The target was the Roadblock/LAMTOR2 domain-containing protein from a Xanthomonadales bacterium.

Target sequence: MSEKDLLVELKRVLNDYLGNVSSTESVFIATLDGHLLLDRSRFEHPLGQVSPMAGSVLGISETLASQLLKQTLQDNIVIMDKNILGLFKVQDKEDSLFFGVICDRLVNLGKMITFAKITTKEINKVLDEQNLM

Starting nanobody (VHH), numbered sequentially along the chain: EVQLVESGGGLVQPGGSLRLSCAASGYTSSIFSMGWYRQAPGKGREFVAAILIGIITVYADSVKGRFTISRDNSKNTVYLQMNSLRAEDTAVYYCAARLDERTEEKYWGQGTQVTVSS

Folding the sequences together gives this model.
Amino acid sequence: MSEKDLLVELKRVLNDYLGNVSSTESVFIATLDGHLLLDRSRFEHPLGQVSPMAGSVLGISETLASQLLKQTLQDNIVIMDKNILGLFKVQDKEDSLFFGVICDRLVNLGKMITFAKITTKEINKVLDEQNLM
Amino acid sequence: EVQLVESGGGLVQPGGSLRLSCAASGYTSSIFSMGWYRQAPGKGREFVAAILIGIITVYADSVKGRFTISRDNSKNTVYLQMNSLRAEDTAVYYCAARLDERTEEKYWGQGTQVTVSS
């Protein structure tokens, strides 16, 4: 698989989320350090500035969960007056990716989260194909 | 102006190893991806390996398990460790970089020759 093929597959995965959750304004994949890998939007947001801050939110939340409450962080939901930001870990690695979603405030939260979990699994599947023999 | 400088090419016997290096300079922001392409005589330039945002590696099927791409901690230099080299790996190897995830424009090095022969 080439770099282009990888990015095309990941873009398809992001577009599938947009199709399944119609109130979605933006989706993106980034590192915890805030390096943006890919994004897709119906409504433009400053994702180059959002993704580093979102990585910091995840890092602080993980510390709270693991060090203070002795639990594993699952997901992070930030509810604002006009939007909901969801941050979903793309499984199991310290330097791992996260999947970020900005939806309209009135989104069905269960649907947002359910499809985000499906999406993180698909991202992992695409990335794991790079490590096959 | 981004400049990419390859090194480490040479002549090696089948089954041997080489390590290529590519150093990047002359950029003002981070690099989205760095990687390697190769071109054998009479053929088009083909993808070999890349590292995206410093952590995601991708390999062409023909080199998986034999080649390893890595980077230094500064993120300005990438390496291609080539093991179990075969005659069909003979090519000019070019370093390539993309600065932005939204464009396909690449910057290219001058190339380094890798020759695998008995």

All structures and effects on binding were predicted computationally, and none was measured.

## Variant 1: positions 52 and 53

The nanobody's CDR2 substitutions p.Leu52Tyr and p.Ile53Leu together ranked far lower than the starting sequence. Leu53 kept the contacts with target Thr31, His35 and Leu37, while Tyr52 added a hydrogen bond to the backbone of target Glu3 and reached Leu6. However, binder Phe32 lost target Leu7, and binder Ala50 and Val58 lost target Glu3, suggesting that the larger ring displaced its neighbours.

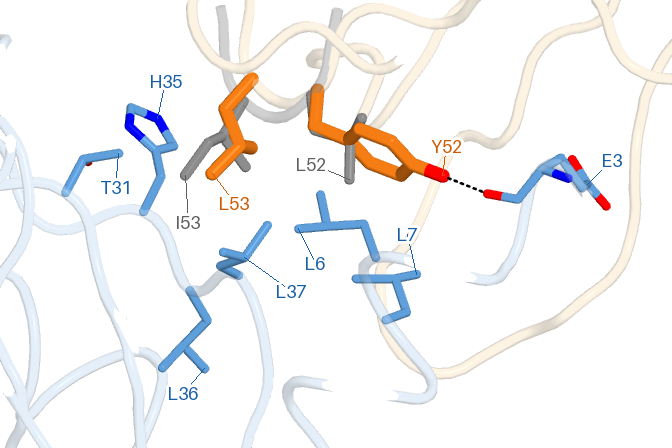
The p.Leu52Tyr and p.Ile53Leu sites, with old side chains gray, new ones orange and target residues, including Glu3, Leu7 and Leu37, blue. Dashes in these pictures mark polar contacts in a single prediction; the description keeps to bonds found in a majority of the models.

## Variant 2: positions 59 and 101

Combining p.Tyr59Lys in CDR2 with p.Glu101Asp in CDR3 gave a poorer predicted binder. The backbone hydrogen bond between binder Tyr59 and target Met1 disappeared, as did the contact between binder Lys64 and target Met133. Asp101 still placed a negative charge near target Asp39, so the likely repulsion remained.

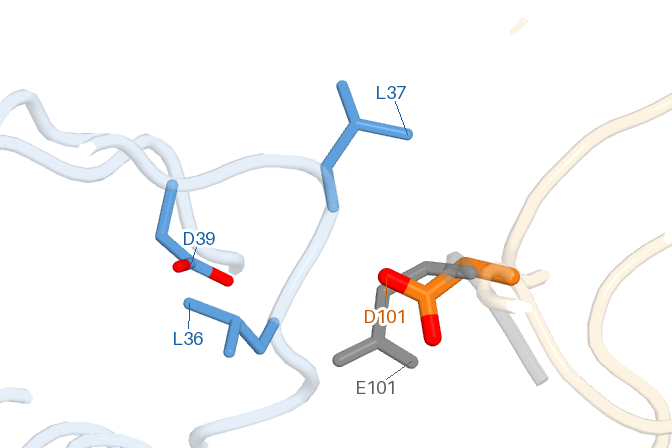
The p.Glu101Asp site with target Leu36, Leu37 and Asp39.

## Variant 3: positions 52 and 58

With p.Leu52Tyr and p.Val58His in CDR2, the design ranked far lower. In the parent sequence, Leu52 and Val58 both lay against target Glu3, with Val58 also touching Ser2, Leu6 and Gln130. The variant could not be placed reliably on the target, so crowding by two rings was only a possible explanation.

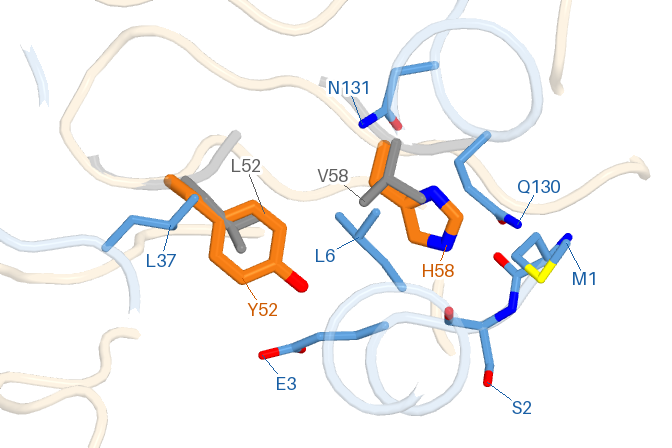
Substitutions p.Val58His and p.Leu52Tyr with target residues including Glu3, Leu6 and Gln130.

## Variant 4: position 53

On its own, p.Ile53Val in CDR2 ranked higher, and this variant became the parent sequence. Valine retained the contacts with target Thr31, His35 and Leu37, and binder Ile55 gained one with target Ser96. Removing a methyl group while keeping the branched shape may have let the loop settle more closely.

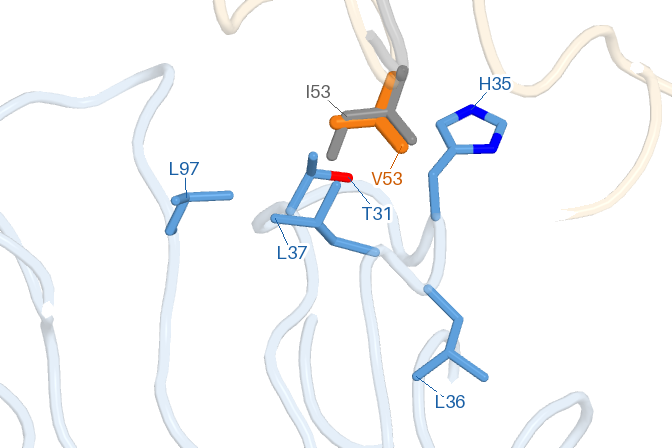
The p.Ile53Val site with target residues including Thr31, His35 and Leu37.

## Variant 5: position 50

A poorer predicted binder resulted from p.Ala50Val in CDR2. Both alanine and valine rested against target Glu3, so the contacts did not explain the decline. Extra nonpolar bulk may have been unwelcome beside that charged residue.

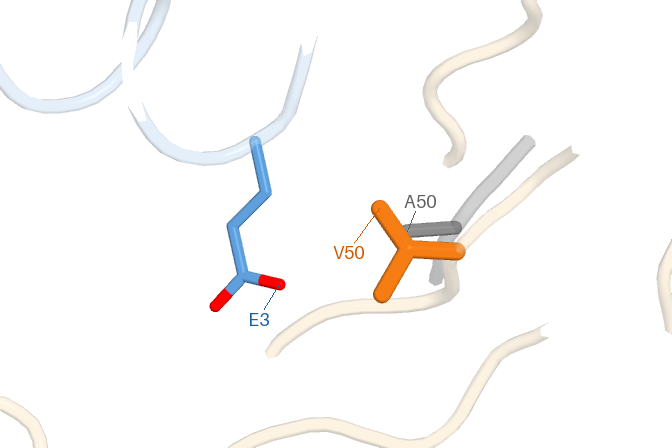
Substitution p.Ala50Val beside target Glu3.

## Variant 6: position 58

The CDR2 substitution p.Val58Tyr ranked far lower than the parent sequence. Valine had fitted against target Met1, Ser2 and Glu3, whereas tyrosine yielded no dependable model of the complex. The space beside the target's N-terminus probably could not accommodate an aromatic ring.

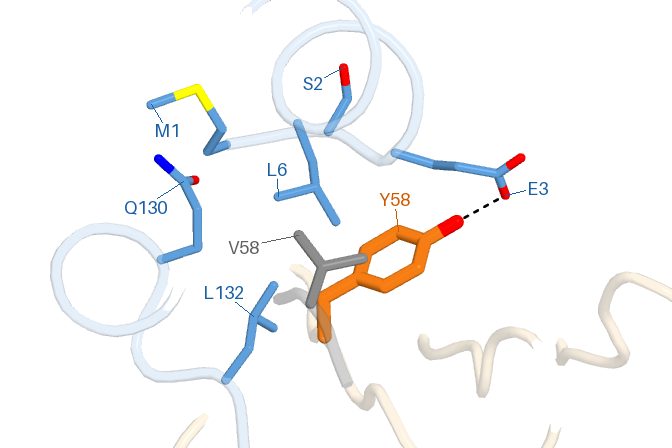
The p.Val58Tyr site with target residues including Met1, Ser2 and Glu3.

## Variant 7: positions 52 and 59

Pairing p.Leu52Phe with p.Tyr59Phe in CDR2 produced a much poorer predicted binder. Phe52 kept leucine's partners and added target Leu6, but position 59 lost its backbone hydrogen bond to target Gln130. Target Glu3 bonded to binder Tyr37 in place of Ser33, and binder Ile55 parted from target Leu97. A ring at 52 again appeared disruptive, although it was never tested alone.

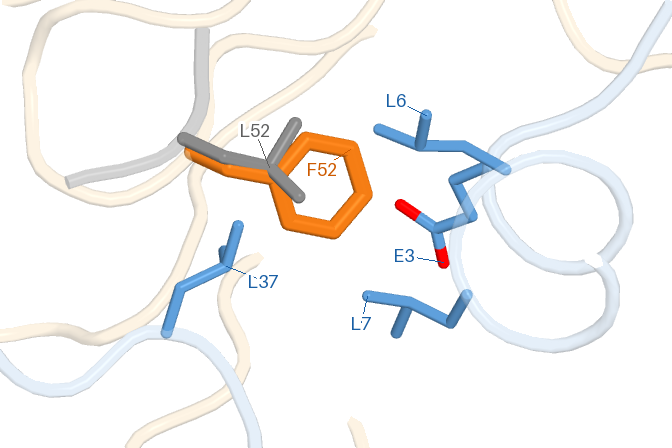
Substitution p.Leu52Phe with target Glu3, Leu6, Leu7 and Leu37.

## Variant 8: position 30

The ranking was essentially unchanged by p.Ser30Gly in CDR1, which was not retained. Serine had only grazed target His35, and glycine made no persistent contact, consistent with a position at the margin of the interface.

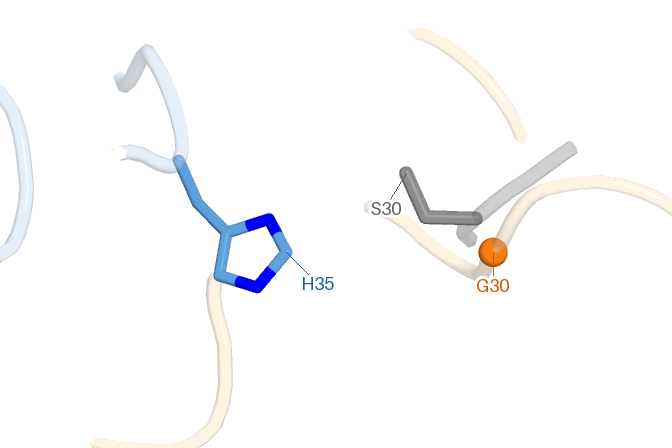
The p.Ser30Gly site with target His35.

## Variant 9: positions 32 and 52

A variant carrying p.Phe32Tyr in CDR1 and p.Leu52Val in CDR2 ranked about level with the parent sequence and was set aside. Tyr32 gave up target Leu7 but stayed against Leu37 and hydrogen-bonded to its backbone. The shorter Val52 lost both of those leucines, touching only target Glu3. Binder Tyr59 regained its backbone bond to target Met1. The added hydrogen bonds and the lost hydrophobic contacts may have cancelled out.

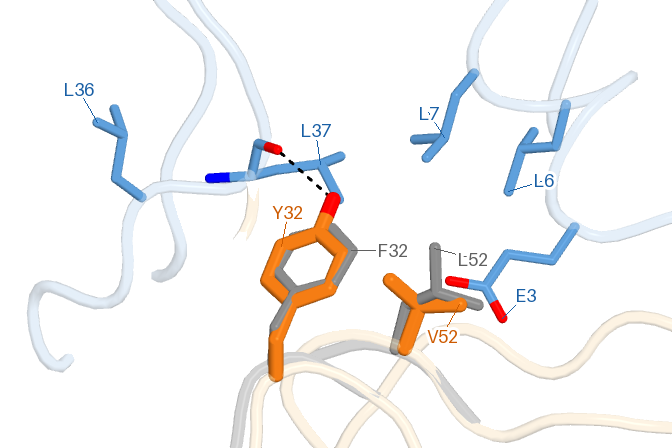
Substitutions p.Phe32Tyr and p.Leu52Val with target residues including Glu3, Leu7 and Leu37.

## Variant 10: positions 32 and 56

When p.Phe32Tyr was paired with p.Ile56Val in CDR2, the result was a better predicted binder, and both substitutions were carried forward. Tyr32 again bonded to the backbone of target Leu37, presumably through the hydroxyl that phenylalanine lacks. Val56 released target Leu37 but kept Leu97, and binder Tyr59 and Lys64 gained bonds to the backbones of target Met1 and Glu129, respectively. Tyrosine may have paid off with Leu52 intact, but its contribution could not be separated from that of Val56.

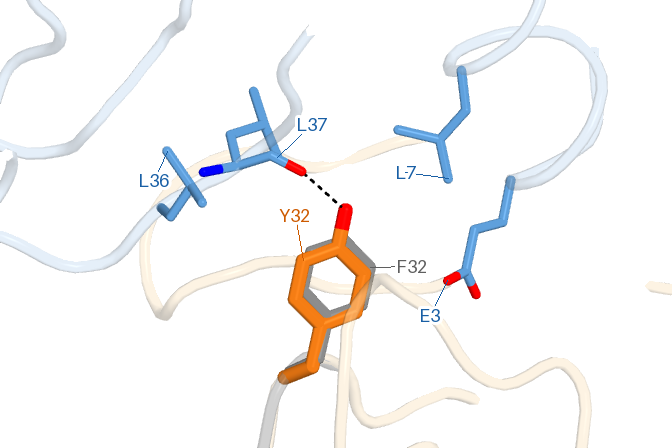
The p.Phe32Tyr site with target Glu3, Leu7, Leu36 and Leu37.

## Variant 11: positions 33 and 55

Introducing p.Ser33Tyr in CDR1 and p.Ile55Gly in CDR2 left the design ranking far lower. Ser33 had hydrogen-bonded to target Glu3, and Ile55 had covered target Thr31, Asp95, Ser96 and Leu97. The modelled complex was too uncertain to interpret. Crowding near target Glu3, lost hydrophobic surface and a more flexible CDR2 were all plausible causes.

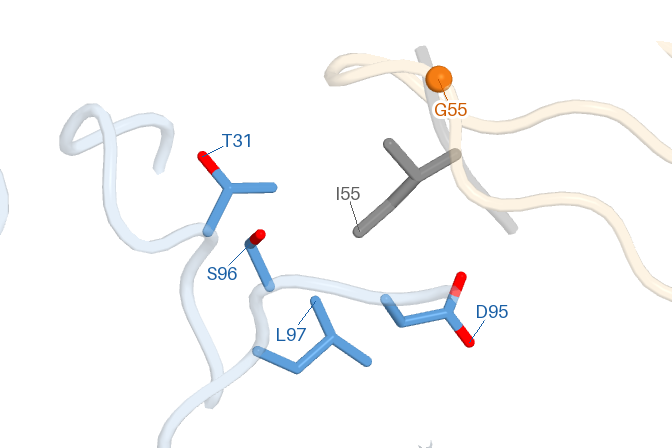
Substitution p.Ile55Gly with target Thr31, Asp95, Ser96 and Leu97.

## Variant 12: positions 100 and 101

The CDR3 substitutions p.Asp100Ser and p.Glu101Phe together ranked higher and entered the parent sequence. Glu101 had touched target Leu38 while holding its negative charge near Asp39. Phe101 instead lay along target Leu36, Leu37, Leu38 and Asp39, probably replacing repulsion with nonpolar packing. Position 100 had no lasting contact before or after, although removing its charge could also have helped.

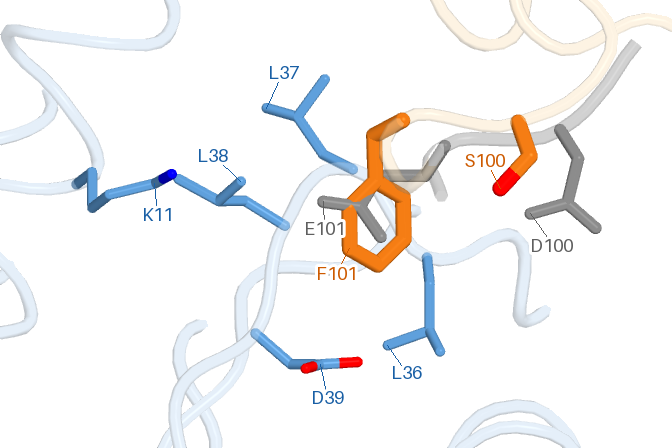
The p.Glu101Phe and p.Asp100Ser sites with target Lys11 and Leu36 through Asp39.

## Variant 13: position 102

With p.Arg102Ala in CDR3, the nanobody was a poorer predicted binder. Arginine had formed a salt bridge with target Asp39, whereas alanine did not stay in contact with the target. The bridge between binder Lys75 and target Asp33 also disappeared. The result suggested that a positive partner for target Asp39 was useful.

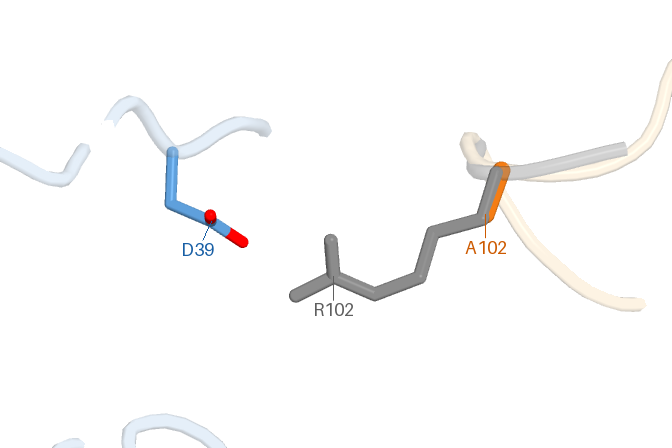
Substitution p.Arg102Ala with target Asp39.

## Variant 14: position 98

The design ranked lower after p.Arg98Gln in CDR3. Arginine's salt bridge with target Glu3 gave way to a glancing contact from the shorter, neutral glutamine. Binder Tyr59, Lys64 and Lys75 also lost interactions with target Met1, Gln130 and Asp33, respectively, so the charge pair may have helped position the whole nanobody.

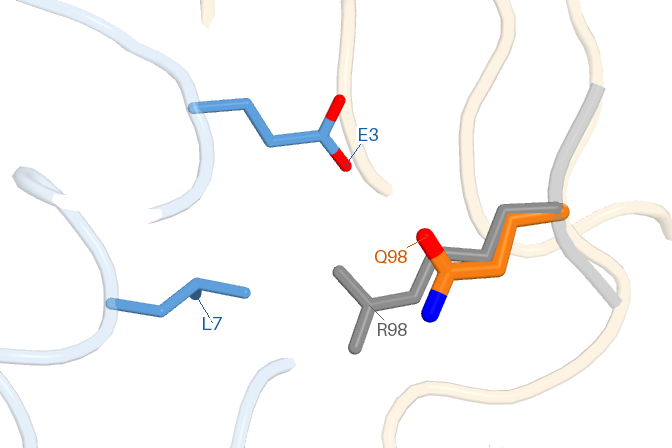
The p.Arg98Gln site with target Glu3 and Leu7.

## Variant 15: positions 53 and 58

Together, p.Val53Pro and p.Val58Ile in CDR2 made a much poorer predicted binder. Pro53 lost target Thr31 and His35, and Ile58 lost target Met1 and Gln130. Binder Phe47 and Ala50 also came away from target Glu3, and binder Leu52 from target Leu7. New contacts from binder Gly54 and Val56 to target Ser96 and Leu127, respectively, evidently did not compensate. Proline's constrained backbone, isoleucine's extra bulk or both may have shifted the loop.

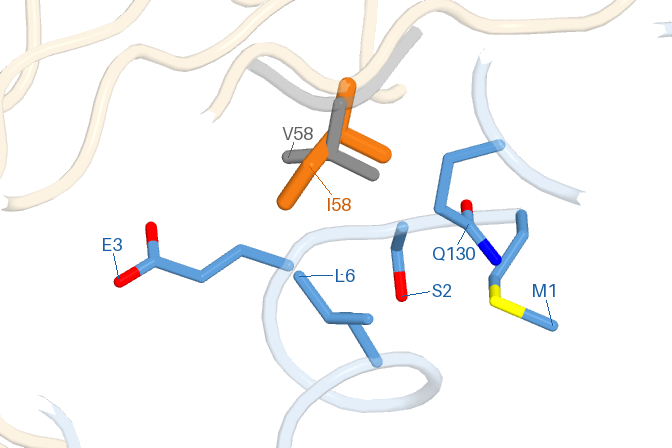
Substitution p.Val58Ile with target Met1, Ser2, Glu3, Leu6 and Gln130.

## The resulting design

Variant 12 was the best overall and ranked far higher than the starting nanobody, with a confidently predicted interface. It carried p.Phe32Tyr, p.Ile53Val, p.Ile56Val, p.Asp100Ser and p.Glu101Phe.

Final sequence: EVQLVESGGGLVQPGGSLRLSCAASGYTSSIYSMGWYRQAPGKGREFVAAILVGIVTVYADSVKGRFTISRDNSKNTVYLQMNSLRAEDTAVYYCAARLSFRTEEKYWGQGTQVTVSS

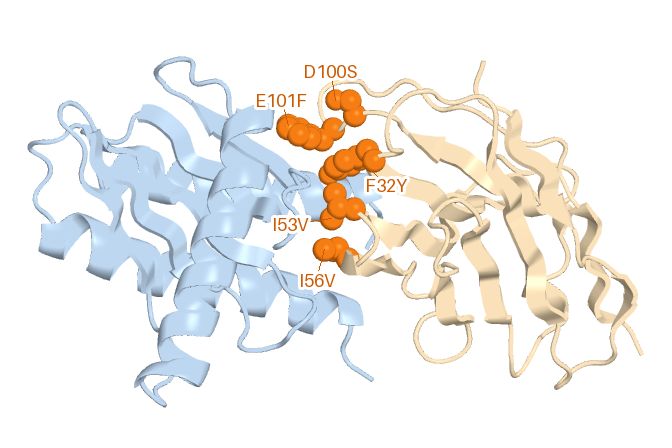
The whole final complex, with the target pale blue, the binder pale orange and side chains that differ from the start as orange spheres.

## What the predictions favored

Around target Glu3 and the N-terminus, the predictions favored a positive partner and compact neighbours. Binder Arg98 supplied the salt bridge and Ser33 a hydrogen bond, while Phe47, Ala50, Leu52 and Val58 provided the packing. Binder Tyr59 added backbone bonds to target Met1 and Gln130.

Along target Thr31 to Asp39, they favored nonpolar coverage with well-placed polar groups: binder Val53 against target Thr31, His35 and Leu37, binder Tyr32 bonded to that leucine's backbone, and binder Phe101 across the strand, with Arg102 pairing with target Asp39. Aliphatic binder residues at 55 and 56 covered target Leu97. Of the retained substitutions, only p.Ile53Val was tested alone, so the others were supported only as pairs.

The predictions argued most directly against enlarging binder Ala50, placing a ring at 58, or removing either Arg98 or Arg102. Paired substitutions also cautioned against an aromatic residue at 52, tyrosine at 33 with glycine at 55, proline at 53 with isoleucine at 58, and leaving an acidic side chain at 101 beside target Asp39.